# A three-helix minibinder on a GFA family protein

The target was a GFA family protein from Paracoccaceae, possibly a single domain of it. The binder was an 89-residue minibinder built from three helices. Every structure described here, and every statement about binding, was presumably a reasonable guess from a structure prediction model; nothing was measured.

Target sequence: MFPPLEGGCLCRIVRYRIAAAPVSVSICHCFSCRRAAGAPSVAWAVIPAEGFAFTAGGPARFASSPGVERTHCARCGTSLTFQSATDSIDVTVASLDDPEALTPDHEIWLAASPGRRSTPAGRATPRAGSGPAPEPQFPDAALPRPC

Starting design: GKEELEEILKLLYIVFGQARRMVAEPTDREDDRKLRKALIEIMREVIEDAKEFVEEYKNSDDPEVRELVEEVREMIERAEDMLEELMAL

Modelled complex:
Amino acid sequence: MFPPLEGGCLCRIVRYRIAAAPVSVSICHCFSCRRAAGAPSVAWAVIPAEGFAFTAGGPARFASSPGVERTHCARCGTSLTFQSATDSIDVTVASLDDPEALTPDHEIWLAASPGRRSTPAGRATPRAGSGPAPEPQFPDAALPRPC
Amino acid sequence: GKEELEEILKLLYIVFGQARRMVAEPTDREDDRKLRKALIEIMREVIEDAKEFVEEYKNSDDPEVRELVEEVREMIERAEDMLEELMAL
């Protein structure tokens, strides 16, 4: 049995519940996720759609491309979900009440450096591919770091 | 065995999810194009490895292993469909 998890936005006006085990938990480095969340990467938990529900408040909804909906809190800005299919919904791990309840699997890092190799389970003796994620690349001189 | 099938199934779901998000919100940015090229290569490797495990364990006497083999078969088909979409961007 999967014990239910709860989460929501920073200001707590939007709440949700996860009542099904995630299909996967992994980190995304794509531009759209970075820009939508304002972060160098985003950890997503992919949840069967029947196992996810908003339980308080209503998120703001944004149709980011055809057939795609992202949600966030209109009051505090917390990025909450991404959905591009009806059978699953992606939930930001950082918006869980206990973000350590779901640990991203080893991420398949995609650095374009020579000598990097992926490590599919049990196949080869590679050097990398299942270790800590490489530092995400941002556009140079995009923003100063806050202090 | 069971551990290999569980691990490759996990990898299939991971690459599928990353590909689905790129297909859903495509960009022309150079960093996304590099990510897409690398993801295509990784998905091919994961799919190939998954097919080898299916072939290796398809006649297992263990019902739990047979169930995992069928889950991996189904996810290979989904991953192949997603890979085609990713390549068509």

The first helix lay along the target's strands, and the loop after it reached a short target helix. Near the start of helix 1, binder Y13 packed on target V23, and I14 on S26, D105 and I108. Further along, Q18 hydrogen-bonded to the backbone of I27. Two arginines met acids: R20 and R21 both paired with target D90, and R21 also lay against C28, W44 and F82. In the loop, E25 formed a salt bridge with target R70. Helix 2 added D31, paired with target R34, and L35, resting on C30. Each variant below was built on the best design so far, called the reference.

## 1. D32->E

Binder D32, in helix 2, hydrogen-bonded to the backbone of target F31. The substitution lengthened the side chain by one carbon and kept its charge.

It was predicted to be neutral, and the starting design remained the reference. E32 kept the bond to the F31 backbone and also packed on C30. Retaining the acid probably preserved what mattered here.

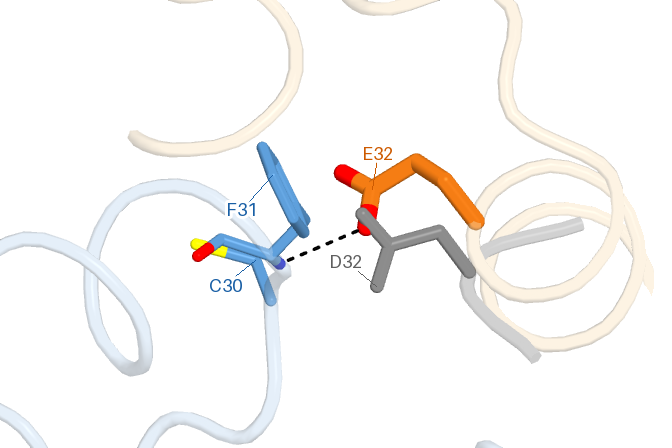
D32->E beside target C30 and F31, with the old side chain in gray, the new one in orange and the target's residues in blue. Only one of the repeated predictions is pictured each time, with dashes for its possible hydrogen bonds; the discussion ignores those that don't recur across predictions.

## 2. E25->D, A38->E and F53->Y

Loop residue E25 paired with target R70, hydrogen-bonded to S64 and packed on S32, V68 and F82. A38 and F53, both in helix 2, had no steady contact with the target.

This variant was superior by the score and became the new reference. D25 kept the R70 salt bridge and bonded to both S64 and S65, while its backbone bonded to S32. Y53 now packed on R127; E38 made only a glancing contact with S113. The shorter acid may have suited this polar pocket, but the three substitutions were not separated.

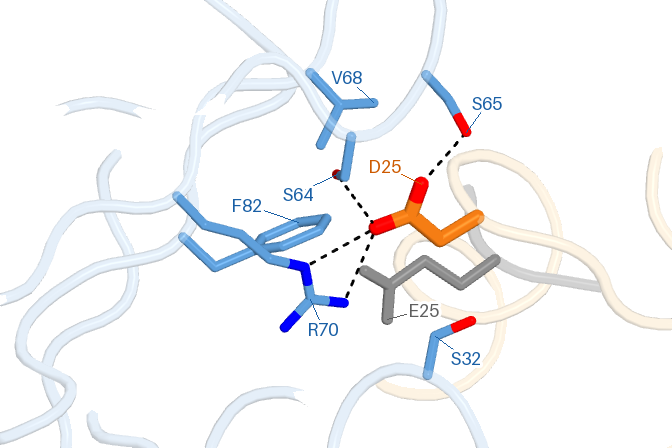
E25->D among target S32, S64, S65, V68, R70 and F82.

## 3. Q18->V, T27->M and D31->A

In the reference, Q18 bonded to the backbone of target I27 and packed on W109. T27 lay against F31, and D31 formed a salt bridge with R34.

Predicted affinity fell, so the reference stood. V18 only brushed S26 and I27, M27 found no steady partner, and A31 packed on F31 without replacing the salt bridge. Losing polar and charged partners together is a likely reason, though no single substitution can be blamed.

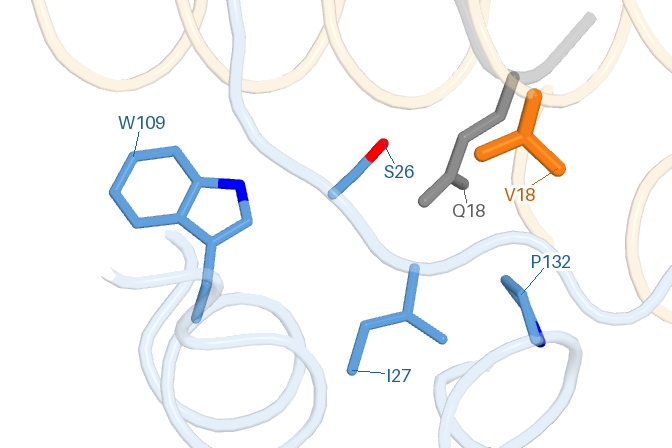
Q18->V near target S26, I27, W109 and P132.

## 4. R21->D, D25->A, R29->E and D49->Y

R21 paired with target D90 and packed on C28, W44 and F82. D25 held R70, S32, S64 and S65. R29 packed on F31 despite lying close to the like-charged R34, and D49 formed a salt bridge with R127.

The variant was predicted to diminish binding severely, and it was set aside. The model could not place it reliably, so its new contacts cannot be read. An aspartate at 21 would put like charge near D90, which may have contributed.

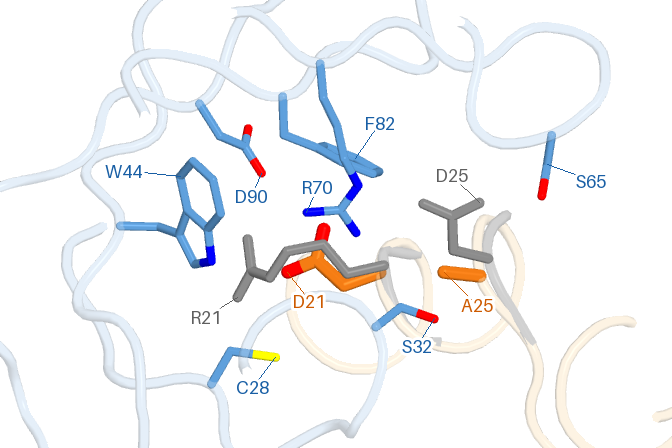
R21->D and D25->A, with the variant laid onto the earlier design's pose, near target C28, S32, W44, S65, R70, F82 and D90.

## 5. Q18->Y, T27->D and Y53->Q

Q18 again started with its bond to the I27 backbone and its packing on W109. T27 rested on target F31, and Y53 on R127.

The modelled interaction was about as strong as before, and the reference did not change. Y18 packed on C28 and hydrogen-bonded to the backbone of H29. D27 still lay against F31, whereas Q53 lost the contact with R127. Tyrosine's ability to hydrogen-bond may have helped offset the loss of glutamine.

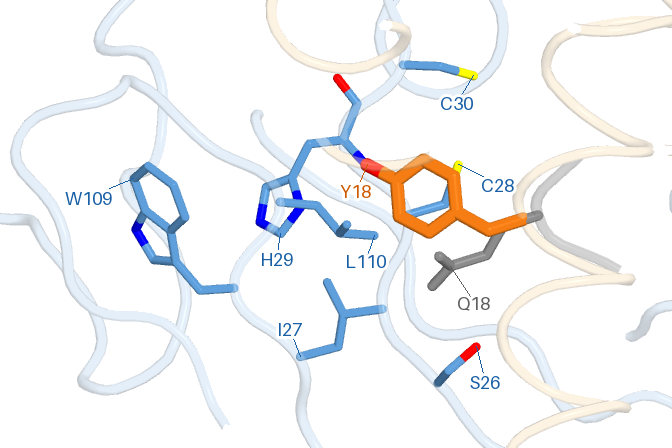
Q18->Y near target S26, I27, C28, H29, C30, W109 and L110.

## 6. V15->A, R29->F, E41->A and E45->V

V15 touched target W109 only lightly, and R29 packed on F31 near R34. E41 and E45, on helix 2, had no steady target contact.

By the score this variant was far inferior, and the reference was kept. With no reliable placement of the binder, the new contacts offer no explanation. Two acids and an arginine had given way to nonpolar residues, but which change mattered is unknown.

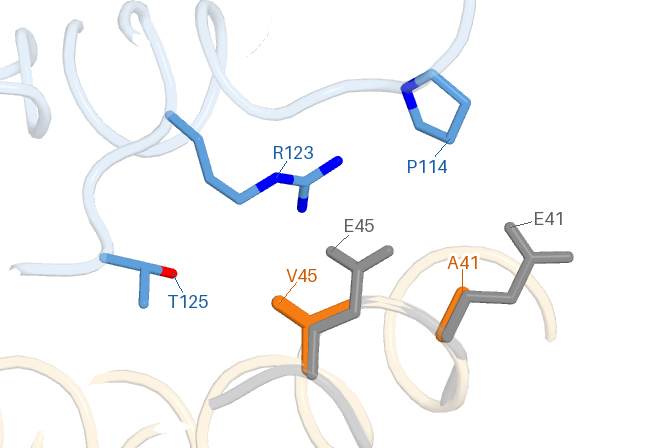
E45->V and E41->A, with the variant laid onto the earlier design's pose, near target P114, R123 and T125.

## 7. Y13->R

Y13 packed on target V23 from helix 1. This single substitution exchanged an aromatic ring for a long, positively charged chain.

It was predicted to boost binding, and the variant became the reference. R13 still packed on V23, so its own contacts do not explain the gain. In the shifted pose, however, binder R20 gained a salt bridge with target D87, a plausible source of the improvement.

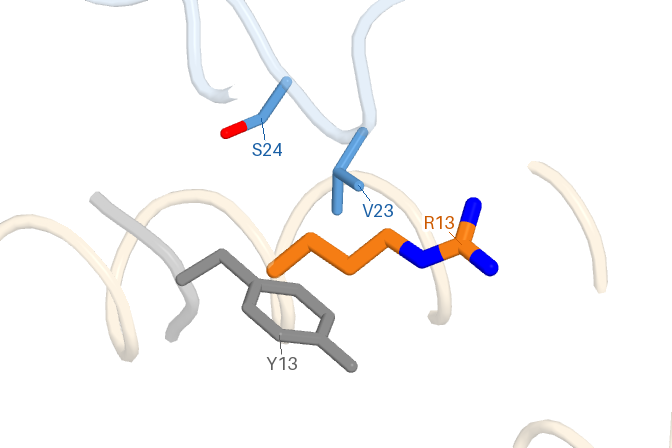
Y13->R beside target V23 and S24.

## 8. E38->N

E38 had no steady contact with the target. The substitution removed its negative charge and changed nothing else in the sequence.

The change was predicted to be deleterious, so E38 stayed. N38 made no steady contact either. Elsewhere, A24 lost its packing on V68 while D25 regained S32. These small shifts do not clearly explain the result.

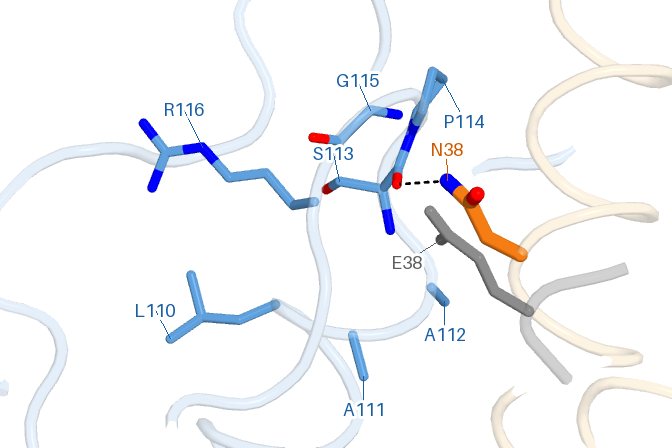
E38->N near target L110, A111, A112, S113, P114, G115 and R116.

## 9. Q18->N, D25->E, I42->V and E85->K

Q18 held the I27 backbone and packed on W109; D25 paired with R70 and bonded to S32, S64 and S65. I42 grazed target L110, and E85 touched nothing steadily.

The modelled interaction got weaker, and the reference was retained. N18 made only light contacts with S26, I27 and C28. E25 kept R70 and S64 but lost the bonds to S32 and S65. V42 packed on I108; K85 remained without a partner. The shorter amide at 18 may have reached less well, although the four changes came together.

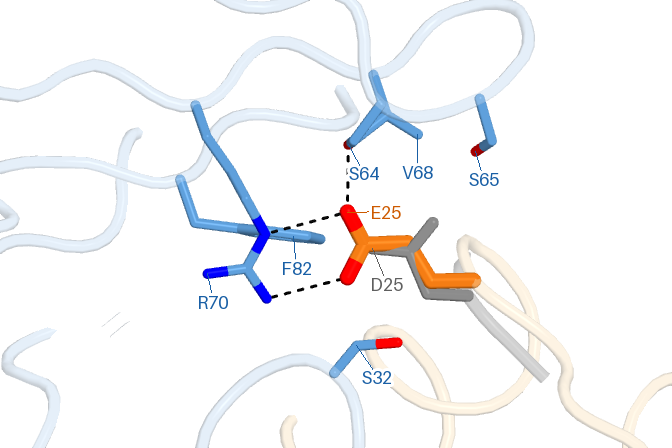
D25->E among target S32, S64, S65, V68, R70 and F82.

## 10. R13->K, R29->N, E38->N and I42->Q

R13 packed on target V23 and R29 on F31. E38 had no steady contact, and I42 only skimmed L110.

Predicted affinity fell sharply, leaving the reference in place. K13 and N29 kept their packing, Q42 packed on L110, and N38 brushed A112. The losses lay elsewhere: R20 exchanged D87 for D90, and A24 lost its backbone bond to S65. E38->N had already been unfavorable alone, but this larger drop cannot be divided among the substitutions.

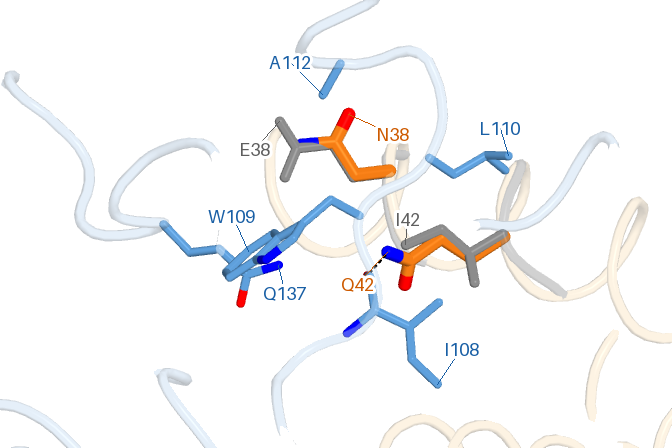
I42->Q and E38->N, with the old binder laid onto the new pose, near target I108, W109, L110, A112 and Q137.

## 11. L11->F, Q18->F and R78->P

L11 lightly touched target I108 and P126. Q18 bonded to the I27 backbone and packed on W109, while R78, in helix 3, formed a salt bridge with D87.

This combination was predicted to be strongly deleterious and was not carried forward. F11 packed on I108 and P120, and F18 on S26, I27, I108, W109 and C147. More packing did not bring a better prediction, perhaps because phenylalanine and proline could not replace the lost polar and charged bonds.

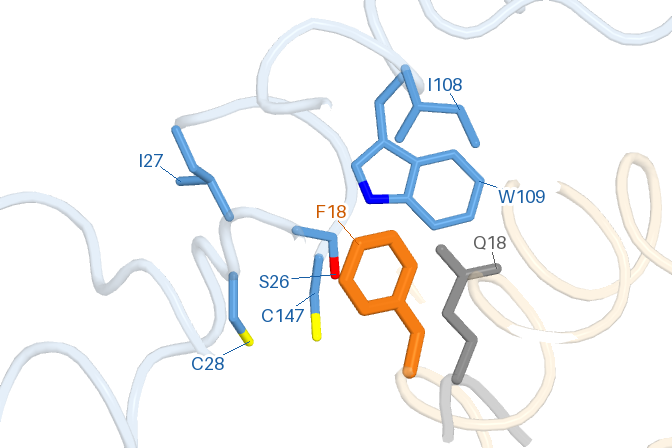
Q18->F near target S26, I27, C28, I108, W109 and C147.

## 12. G17->A, I42->V, M82->Q and E85->K

G17, M82 and E85 had no steady target contact, and I42 barely met L110. All four sat at or beyond the edge of the interface.

The variant was superior by the score and replaced the reference. A17 lightly touched S24 and V46, and V42 lightly touched I108; Q82 and K85 still contacted nothing steadily. Such faint contacts explain little. Alanine generally favors a helix more than glycine does, which may have helped, but that effect was not isolated.

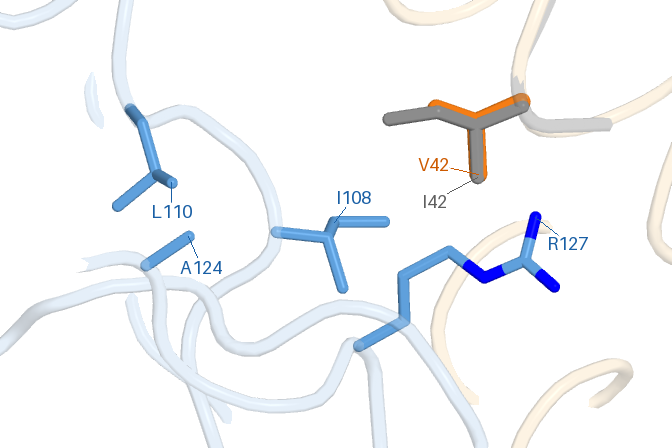
I42->V near target I108, L110, A124 and R127.

## 13. Q18->F, R21->Y and E45->R

Q18 made its bond to I27 and packed on W109. R21 paired with D90 and packed on C28, C33, W44 and F82; E45 was free of the target.

Binding was predicted to diminish greatly, and the reference held. F18 moved to I108 and L110. Y21 kept the packing and a hydrogen bond to D90, but not the salt bridge, while R45 packed on R117. Loss of the positive charge opposite D90 is a reasonable suspect.

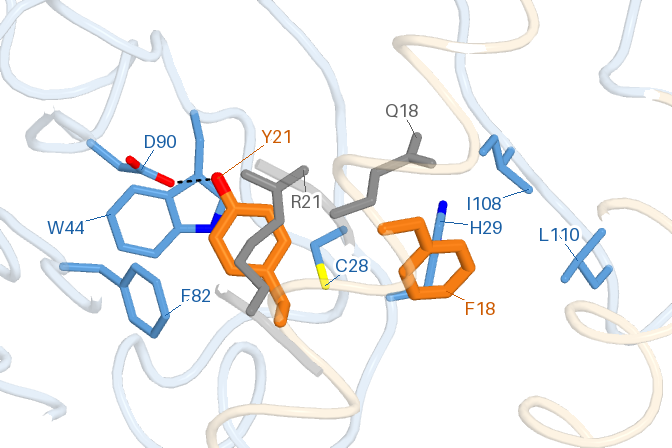
R21->Y and Q18->F near target C28, H29, W44, F82, D90, I108 and L110.

## 14. K10->L, Q18->R, R21->N and D49->E

K10 packed on target D105. Q18 and R21 had the same contacts as in the previous reference pose, and D49 had no steady contact.

The modelled interaction became much weaker, so none of these changes was kept. L10 only grazed D105, R18 packed on I27 and C28, and N21 retained F82 and a hydrogen bond to D90. E49 gained nothing. Asparagine, smaller and uncharged, probably filled arginine's place poorly.

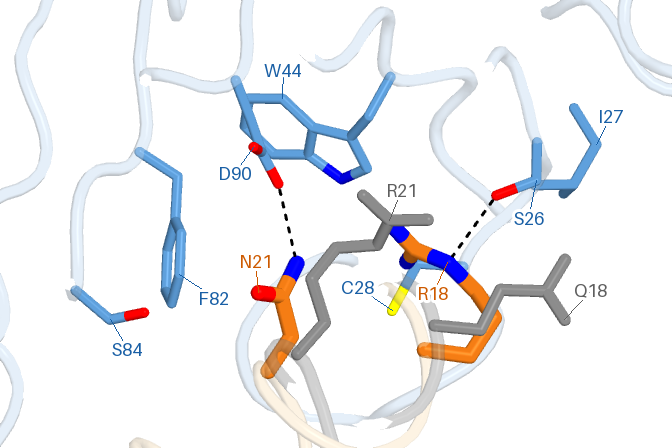
R21->N and Q18->R near target S26, I27, C28, W44, F82, S84 and D90.

## 15. Q18->F

Here the exchange of Q18 for an aromatic residue stood alone. Q18 had bonded to the backbone of target I27 and packed on W109.

It was inferior by the score, and glutamine was retained. F18 packed on S26, I27 and W109 but could not hydrogen-bond through its side chain. That loss is the likeliest reason, although I14 also lost S26 and R20 exchanged D87 for D90.

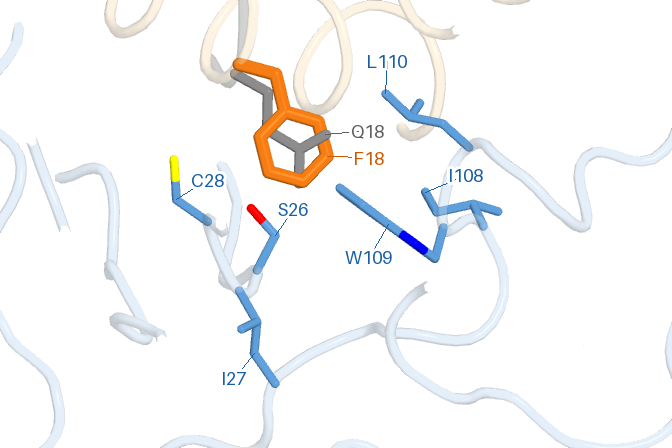
Q18->F near target S26, I27, C28, I108, W109 and L110.

## 16. R13->P, R20->L and R21->H

R13 packed on V23. R20 paired with D87 and hydrogen-bonded to S88, while R21 paired with D90 and packed on C28, C33, W44 and F82.

Predicted affinity fell by a large margin, and the reference remained. P13 still met V23, L20 only brushed F82 and S84, and H21 kept its packing and a hydrogen bond to D90. Losing both arginine salt bridges probably weakened the interface, though proline within a helix may also have done harm.

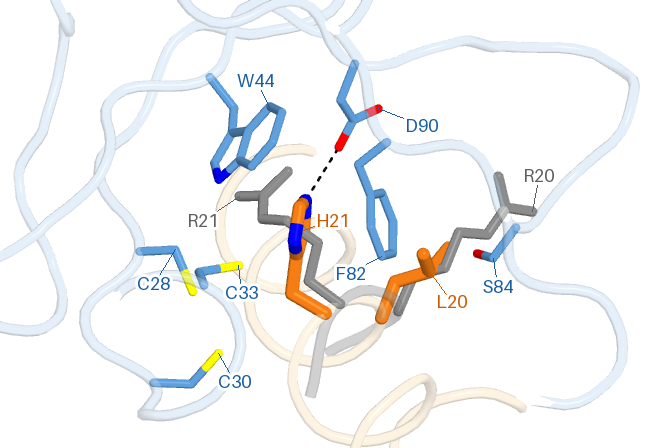
R21->H and R20->L near target C28, C30, C33, W44, F82, S84 and D90.

## The best design and what this target wants

The best design was the variant from section 12, far superior to the starting design by the score. It carried Y13->R, G17->A, E25->D, A38->E, I42->V, F53->Y, M82->Q and E85->K.

Final design: GKEELEEILKLLRIVFAQARRMVADPTDREDDRKLRKELIEVMREVIEDAKEYVEEYKNSDDPEVRELVEEVREMIERAEDQLEKLMAL

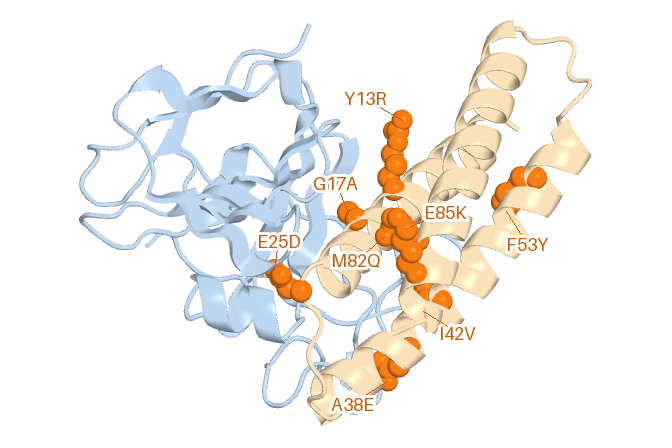
The whole final complex, with the target in pale blue, the binder in pale orange and the side chains that differ from the start as orange spheres.

The predictions favored a positively charged helix 1 facing the target's acids. Position 21 called for arginine, which could pair with D90 while packing on C28, C33, W44 and F82. Aspartate, tyrosine, asparagine and histidine there all accompanied large losses, though never alone. Arginine at 20, paired with D87, also looked valuable. At 13, arginine beat tyrosine in a direct comparison.

Position 18 favored a side chain able to bond to the target's backbone while fitting near W109. Glutamine did this; phenylalanine was worse alone, and tyrosine was tolerated in company. Bulk or charge alone was a poor substitute.

In the loop, position 25 wanted an acid for R70. Aspartate looked better than glutamate, but only in mixed variants. On helix 2, an acid at 31 could pair with R34, and either acid served at 32. Arginine at 29 was best left alone: every replacement came with a large loss, for reasons the contacts do not settle. Glutamate at 38 was favored over asparagine without a clear contact to explain it.

Above all, the predictions advised against trading helix 1's polar and charged bonds for extra greasy packing.